A tryptophan on a loop, with a proline and a second tryptophan close behind it, is the most distinctive residue of this site on a histidine phosphatase family protein from Rhodospirillales. Several arginines and lysines also line the site.

Target sequence: MKTLLLLRHAKSDWSDPWLDDSDRPLAPRGKASAPVMGRYLKDKGLVPDLVLCSTARRAQETWDLVAPELAADPAPEIRLRKGLYAASSPALLAYLRRLPANAACVMLIGHNPEMEDLAHRLAGGGKAKALRRLAEKFPTAALAELRFEEDAWAEIGEGDGTLRRFVRPRDLN

Starting minibinder, 66 residues: MIRKVVIEVDEDDDDDNPVAYIGPEGDDVTPEEAKALGLKIPAKDYKKVLKELGISKADVEVAIVR

The predicted pose of the binder on its target:
């Protein structure tokens, strides 16, 4: 059994139009919502043992605000990956399939459209409310929880996941 | 010759995918004219598109609007 947590980075700041896109930080609203999502993850026992995070500043800042709220012991292993910045959903799935079998709960922190596309690609069913929310859109700071019955990431394919949760910051305030 | 770029930012938008408009050539192009006559693109791409059009940073004015 494997758990995949898909977290889209929180809302970014557009006040400095001359920044390189990868250097754009979180907006104040994003800085407020990321800790809320961290507390939700802790309250639900959704604690990753491995975090794959885009190198984009907004993704790293999202994790920096989530991690203290999880207060995991031991802390999850975090891997910063440039390949998660502007990835395609097939490339993300291929990456997931190479993960070690001892990574039971993996969080992916990334960007749209690939976060939304990957969630749709993997979900073969799930909770009706979660499926309706995902069908609407995958907004910033939203979290999708996908459960797989397979024992190895290499066995996971399209439609194999059960969408257990889809939660947005506005669902928690 | 100056290019007006307008970036529309909605602080309440949870999709975080704002739009930019690259206006026509001219020294007195208003933000409204840039939107009406300009090239509509994702805001994340505007610098890439300026580069593809051969427009230097020194010839660009950027306005952030809500």
């Amino acid at each position: 059994m494997k758990t995949l947590l898909l977290l889209r980075h929180a809302k970014s700041d557009w006040s400095d139009p001359w920044l390189d896109d990868s250097d754009r930080p979180l907006a104040p609203r994003g800085k407020a919502s990321a800790p809320v999502m961290g507390r939700y993850l802790k309250d639900k026992g959704l604690v990753p043992d491995l975090v794959l995070c885009s190198t984009a500043r907004r993704a790293q800042e999202t994790w920096d605000l989530v991690a203290p709220e999880l207060a995991a012991d031991p802390a999850p292993e975090i891997r910063l990956r440039k390949g998660l910045y502007a990835a395609s959903s097939p490339a993300l799935l291929a990456y997931l399939r190479r993960l070690p079998a001892n990574a039971a709960c993996v969080m992916l922190i990334g960007h749209n459209p690939e976060m939304e596309d990957l969630a749709h690609r993997l979900a073969g069913g799930g909770k009706a409310k979660a499926l309706r929310r995902l069908a609407e859109k995958f907004p910033t700071a939203a979290l999708a929880e996908l459960r797989f019955e397979e024992d190895a990431w290499a066995e996971i394919g399209e439609g194999d996941g059960t969408l257990r949760r889809f939660v947005r910051p506005r669902d928690l305030n | 010759m100056i290019r007006k770029v307008v970036i529309e930012v909605d602080e309440d938008d949870d999709d975080d995918n704002p739009v930019a408009y690259i206006g026509p050539e001219g020294d007195d192009v208003t933000p409204e004219e840039a939107k009406a006559l300009g090239l509509k693109i994702p805001a994340k791409d505007y610098k890439k598109v300026l580069k593809e059009l051969g427009i230097s940073k020194a010839d660009v004015e950027v306005a952030i609007v809500r």

All structures and binding effects described here, however plausible, are computed rather than measured.

In the starting model, an acidic binder loop, Asp10 to Asp16, meets target Arg8, Lys11, Arg29, Lys137 and Arg170. The binder's second helix and its first and fourth strands gather around target Trp14, Pro17 and Trp18. Each variant is made from, and compared with, the best binder so far, called the parent sequence.

## Variant 1

Lys57Val/Ile64Trp worsens predicted binding. In the parent, binder Lys57 rests against target Trp18, and binder Ile64 against target Pro17. Valine may be too short for the first contact, or tryptophan too bulky for the second, but the variant yields no reliable complex in which to check.

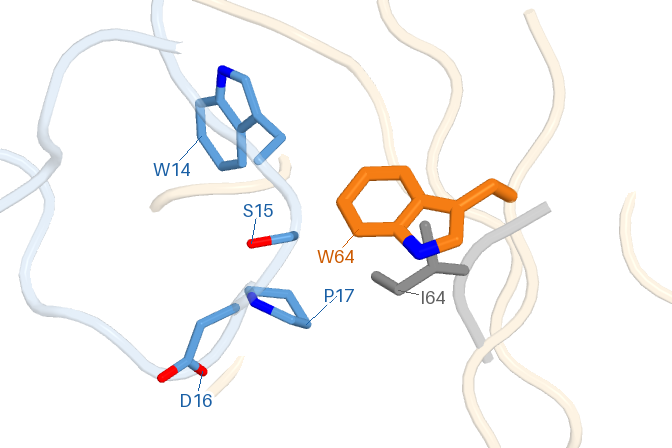
Ile64Trp near target Trp14 and Pro17, with the old side chain in gray, the new one in orange and target residues in blue. These views use one predicted model apiece and draw its polar contacts as dashes; the text follows the consensus of the predictions, so the two can differ.

## Variant 2

For Glu11Tyr/Asp14Leu, the predicted direction of binding is downward. Binder Glu11 hydrogen-bonds to target Arg29 through its backbone, whereas binder Asp14 forms salt bridges with target Lys137 and Arg170. The variant cannot be placed with confidence. Loss of the Asp14 charge is a plausible cause, although the two mutations are not separated.

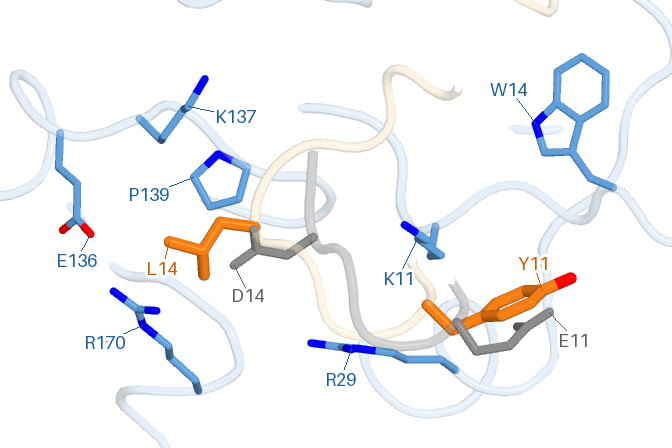
Glu11Tyr/Asp14Leu with target Arg29, Lys137, Pro139 and Arg170.

## Variant 3

The computed affinity of Asp14Tyr/Lys44Ile declines relative to the parent sequence. Binder Lys44 only grazes target Trp14 and Asp21, so suspicion again falls on binder position 14, where tyrosine offers a hydroxyl but no negative charge. The new contacts are too uncertain to describe.

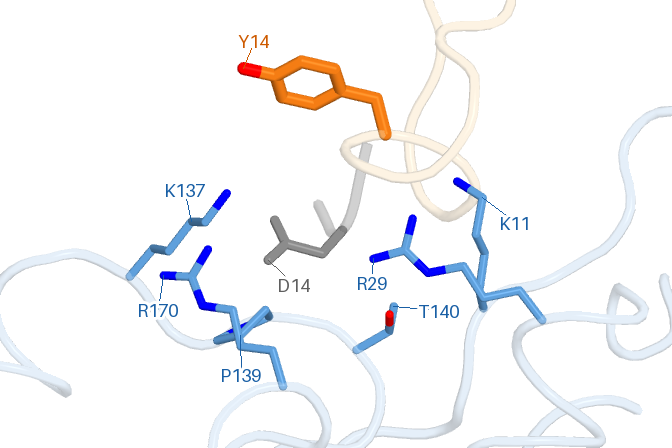
Asp14Tyr, overlaid on the parent's pose, with target Lys137, Thr140 and Arg170.

## Variant 4

The expected effect of Glu11Thr/Asp15Thr/Ala43Lys on affinity is detrimental. The binder loop gives up acidic groups, including the one on Asp15 that pairs with target Arg8, and a long cation replaces the small alanine against target Trp14. Any of these changes could be costly at so basic a site, and no dependable binding mode emerges to distinguish them.

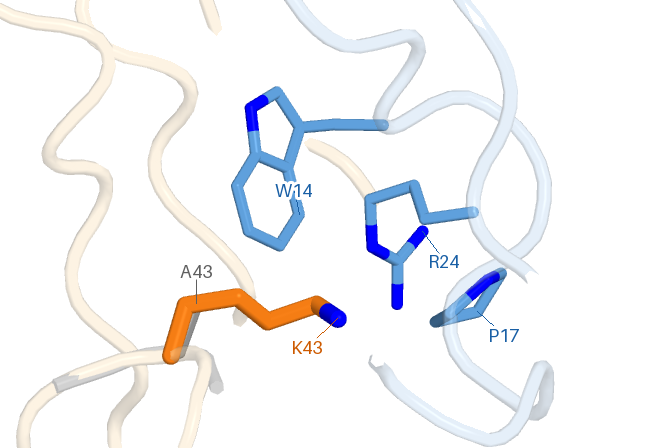
Ala43Lys with target Trp14, Pro17 and Arg24.

## Variant 5

When Asp14Val alone is introduced, predicted binding declines. Besides its salt bridges, binder Asp14 lies against target Pro139 and makes a main-chain hydrogen bond with target Thr140. Valine, like the leucine and tyrosine variants, gives no trustworthy complex. This isolated change suggests that the position needs a carboxylate between target Lys137 and Arg170. The starting design remains the parent.

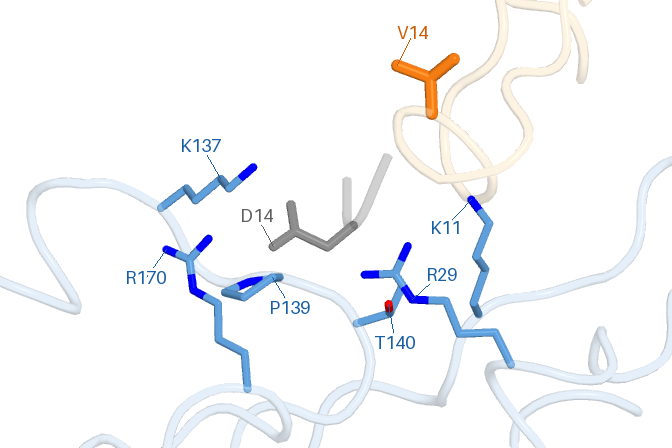
Asp14Val, overlaid on the parent's pose, with target Lys137, Pro139, Thr140 and Arg170.

## Variant 6

Lys47Leu improves predicted binding. The binder lysine touches target Trp18, hydrogen-bonds to the backbone of target Trp18 and Leu19, and pairs with target Asp20. Leucine keeps only the packing on Trp18. Elsewhere, binder Ile7 and Lys44 settle against target Trp14 and Asp21, respectively, while binder Asp16 loses its hydrogen bond to target Trp14. Nonpolar packing may compensate for the lost polar bonds, which must compete with water. This variant becomes the parent sequence.

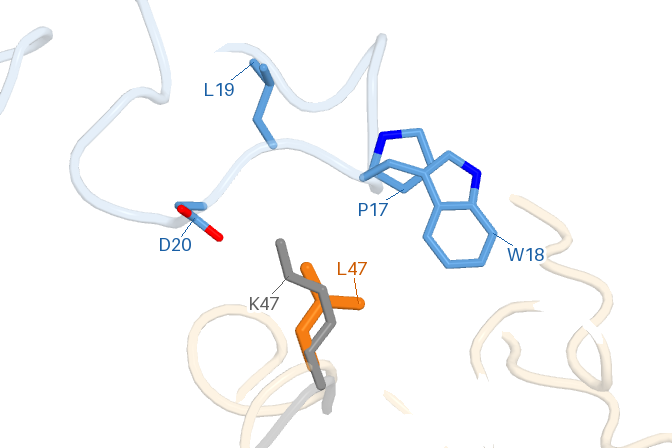
Lys47Leu with target Trp18, Leu19 and Asp20.

## Variant 7

With Leu47Lys/Ile64Glu, predicted binding moves downward. The restored lysine regains its salt bridge to target Asp20. Binder Glu64 touches target Trp14 instead of Pro17 and sits near a like charge. The binder shifts, and its acidic loop trades backbone hydrogen bonds to target Lys11 and Arg29 for salt bridges to target Arg29 and Arg170. Repulsion may contribute, but undoing the preceding gain could itself explain the decline.

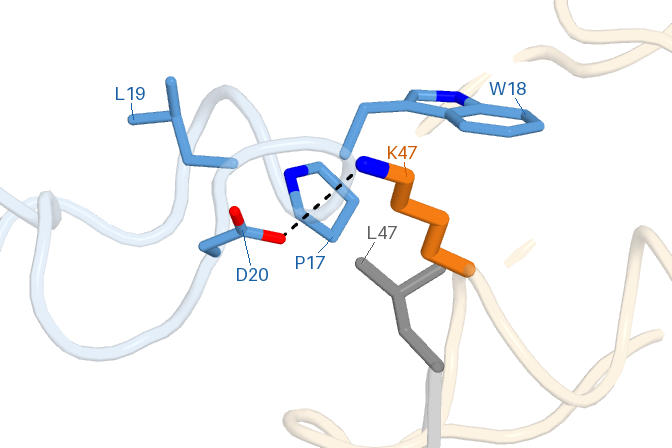
Leu47Lys with target Trp18, Leu19 and Asp20.

## Variant 8

In silico, the affinity of Val62Arg falls below that of the parent. Binder Val62, on the fourth strand, nestles against target Pro17 and Trp18, whereas arginine finds no lasting partner. Binder Ile64 also loses its contact with target Pro17, and binder Tyr46 its hydrogen bond to that residue's backbone. A compact nonpolar side chain appears to suit these rings better than a long charged one.

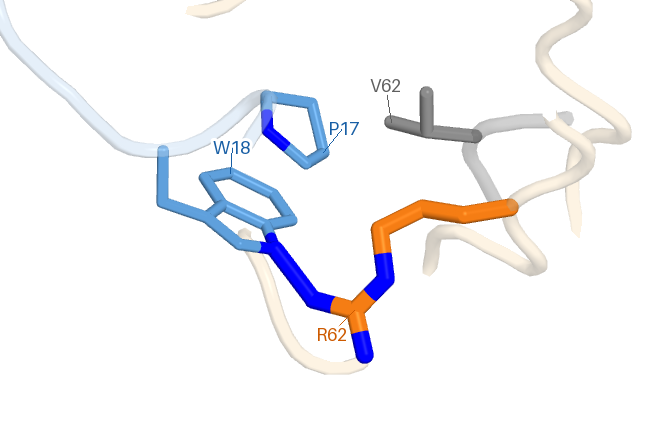
Val62Arg with target Pro17 and Trp18.

## Variant 9

Asp10Phe/Asp15Tyr/Leu47Trp is predicted to be strongly detrimental. In the parent, the backbones of binder Asp10 and Asp15 hydrogen-bond to target Lys11 and Arg8, respectively, and binder Leu47 lies on target Trp18. The aromatic replacements remove negative charge and add bulk, either of which could explain why no credible complex is found.

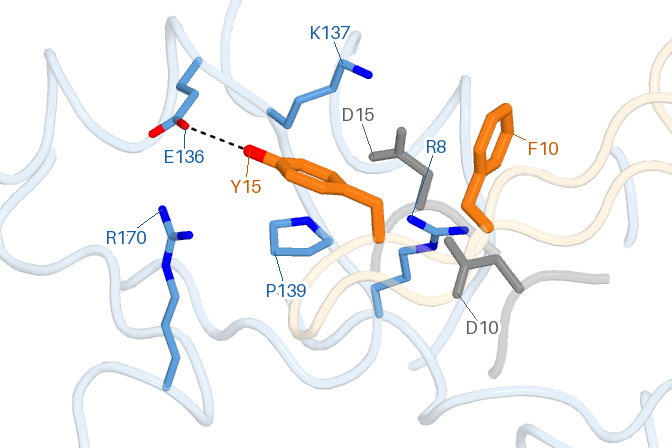
Asp10Phe/Asp15Tyr with target Arg8, Lys137 and Arg170.

## Variant 10

When Tyr46Met/Leu47Lys enters the parent sequence, modelled binding improves. Binder Met46 gives up tyrosine's hydrogen bond to the backbone of target Pro17 but packs against both that proline and target Trp18. Binder Lys47 again bonds to target Asp20 and the Trp18 backbone. Binder Leu50 now reaches target Trp18, and binder Ile7 moves from target Trp14 to Pro17.

This variant, which is carried forward, differs from the starting design only by Tyr46Met, so methionine accounts for the gain over the start. Its flexible side chain probably fits the rings more closely.

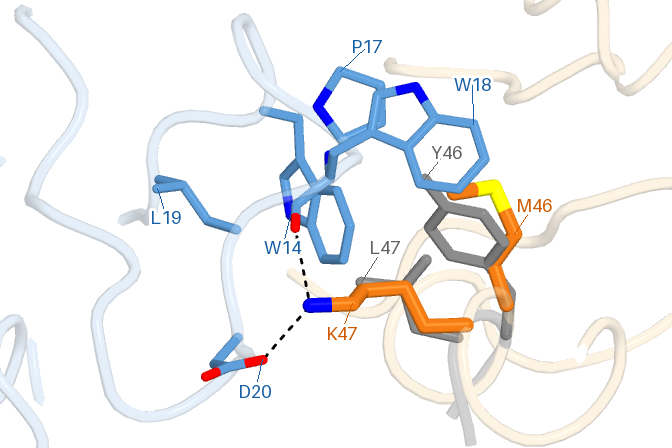
Tyr46Met/Leu47Lys with target Pro17, Trp18 and Asp20.

## Variant 11

With Lys44Asn, predicted binding holds at about the same level. Binder Lys44 touches target Trp14 and Asp21, and the shorter asparagine keeps only the tryptophan contact. The positive charge and the reach to Asp21 therefore seem to contribute little. The parent keeps its lysine.

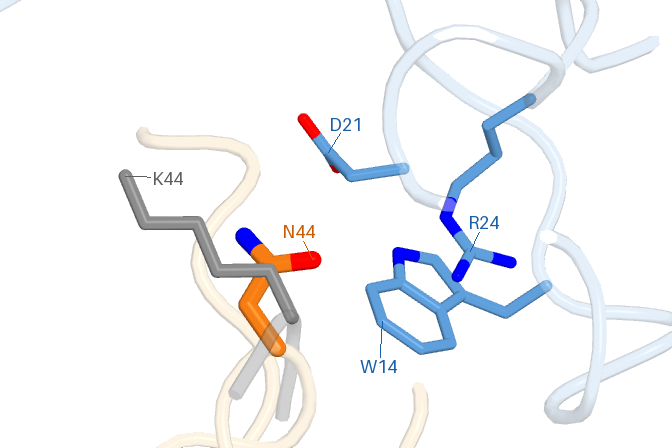
Lys44Asn with target Trp14, Asp21 and Arg24.

## Variant 12

Arg3Tyr/Lys57Arg moves predicted binding in no clear direction. Binder position 3 makes no persistent target contact with either side chain. Binder Arg57 leans on target Trp18 as lysine does, consistent with an exchange between similar long, cationic residues. Neither mutation is retained at this step.

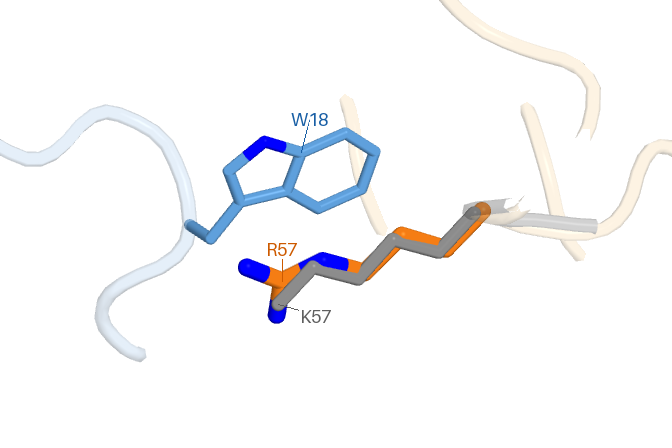
Lys57Arg with target Trp18.

## Variant 13

The computed affinity of Ile7Trp/Ser56Asp/Lys57Arg improves greatly over the parent sequence. Binder Ile7 touches only target Pro17, whereas Trp7 spans target Trp14 and Pro17. Binder Asp16 gains packing and a hydrogen bond with target Trp14, which binder Ala43 no longer touches, and binder Asp12 forms a salt bridge with target Arg29.

Binder Asp56 has no stable target contact and Arg57 preserves an existing one, so the broad indole ring is the likeliest source of the gain, though it is not isolated here. All three mutations are carried forward.

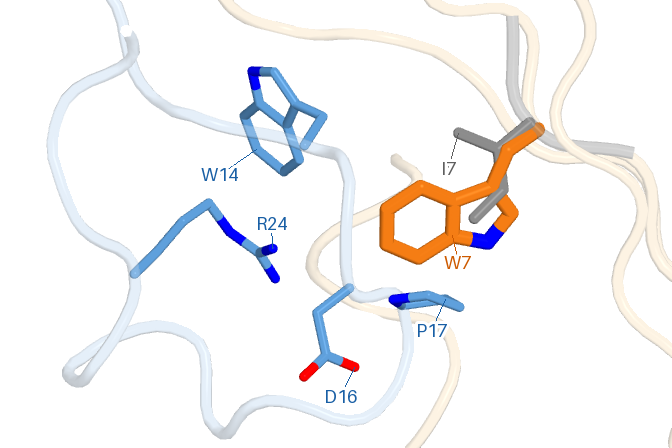
Ile7Trp with target Trp14, Pro17 and Arg24.

## Variant 14

The expected effect of Trp7Leu on affinity is strongly detrimental. Leucine keeps the contact with target Pro17 but not with target Trp14. Binder Asp16 and Lys44 also stop packing against that tryptophan, although binder Ala43 returns to it. This single change shows the importance of binder Trp7 in the model, probably because it both covers target Trp14 and supports the neighboring contacts.

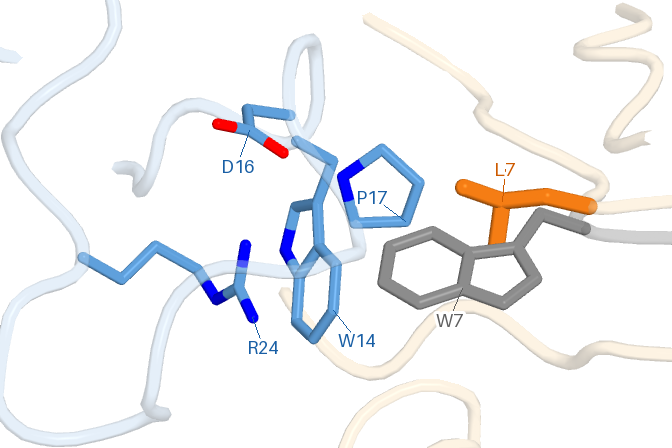
Trp7Leu with target Trp14 and Pro17.

## Variant 15

When Trp7Ile/Asp27Ser is introduced, predicted binding declines sharply. Isoleucine, like leucine, reaches target Pro17 but misses target Trp14, and binder position 27 has no steady partner on the target before or after. Renewed contacts from binder Ala43 to target Trp14 and from the binder Asp14 backbone to target Thr140 do not compensate. Loss of the indole is the probable cause.

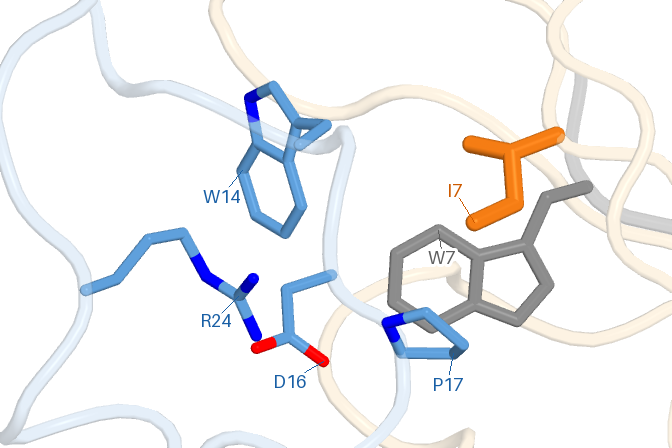
Trp7Ile with target Trp14 and Pro17.

## Variant 16

Trp7Lys/Asp16Gln/Ile64His greatly worsens predicted binding. In the parent, binder Asp16 forms a salt bridge with target Lys11, hydrogen-bonds to target Ser12 and Trp14, and touches target Thr140. Glutamine cannot supply that charge. The variant also removes the binder's Trp7 ring and alters position 64, which lies against target Ser15. Its placement is unreliable, and the loss cannot be apportioned.

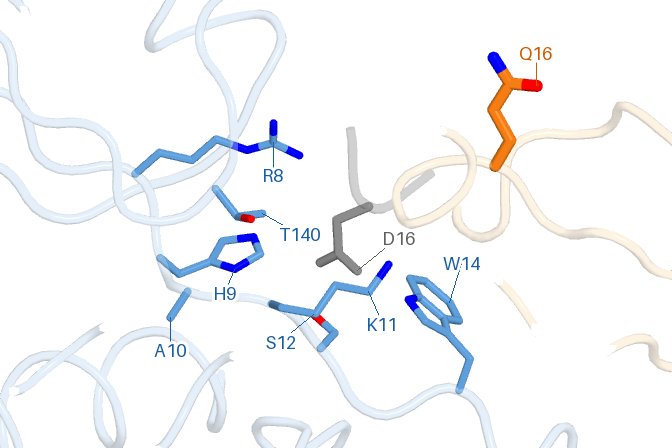
Asp16Gln, overlaid on the parent's pose, with target Lys11, Ser12, Trp14 and Thr140.

## Variant 17

For Trp7Met/Asp13Thr/Pro18Tyr, the predicted direction is steeply downward. Binder Met7 still touches target Trp14 and Pro17, and binder Tyr18 keeps proline's contact with target Trp14 while adding a hydrogen bond to target Lys11. The acidic loop, however, rearranges. Binder positions 10 and 13 lose their backbone bonds to target Lys11, and binder Asp14 loses its packing on target Pro139 and its main-chain bond with target Thr140. New salt bridges to target Arg8 and Lys11 do not make up the difference. The altered loop, the missing indole or both may be responsible.

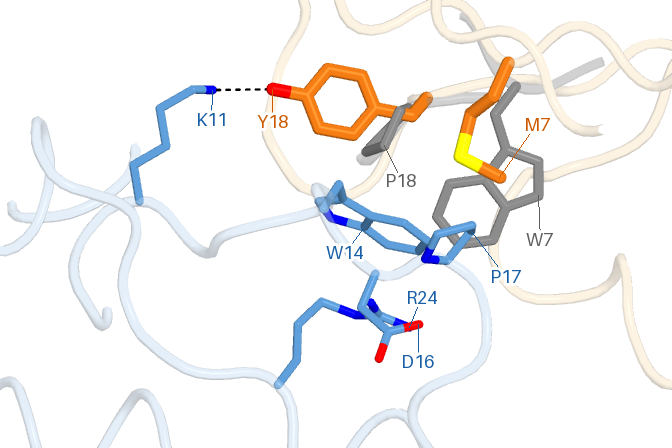
Trp7Met/Pro18Tyr with target Lys11, Trp14 and Pro17.

## Final design

The best design overall is variant 13, which carries Ile7Trp/Tyr46Met/Ser56Asp/Lys57Arg relative to the start. Its predicted binding is far better than that of the starting design, and its interface is modelled with confidence.

Final sequence: MIRKVVWEVDEDDDDDNPVAYIGPEGDDVTPEEAKALGLKIPAKDMKKVLKELGIDRADVEVAIVR

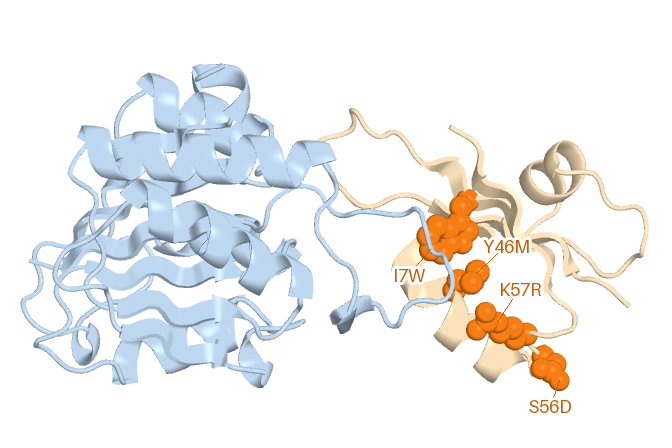
The whole final complex, with the target in pale blue, the binder in pale orange and the side chains that differ from the start as orange spheres.

## What the predictions favor

The predictions favor broad nonpolar coverage of the target's tryptophan-bearing loop. Binder position 7 does best with tryptophan, which spans target Trp14 and Pro17, and position 46 with methionine, which spans target Pro17 and Trp18, as does the compact valine at position 62. Other binder positions are more permissive: 44 accepts lysine or asparagine, and 57 lysine or arginine. At binder position 47, leucine is preferred beside Tyr46 but is untested beside Met46, where lysine pairs with target Asp20.

The predictions also favor an acidic loop against the target's basic residues. The evidence is clearest for binder Asp14, between target Lys137 and Arg170. Support for binder Asp12, Asp15 and Asp16 rests on their modelled salt bridges and, for the latter two, on combined mutations. The changes to avoid are replacing the loop's aspartates with uncharged residues, shrinking binder Trp7, and placing a charged side chain such as arginine at binder position 62 or, less certainly, glutamate at position 64.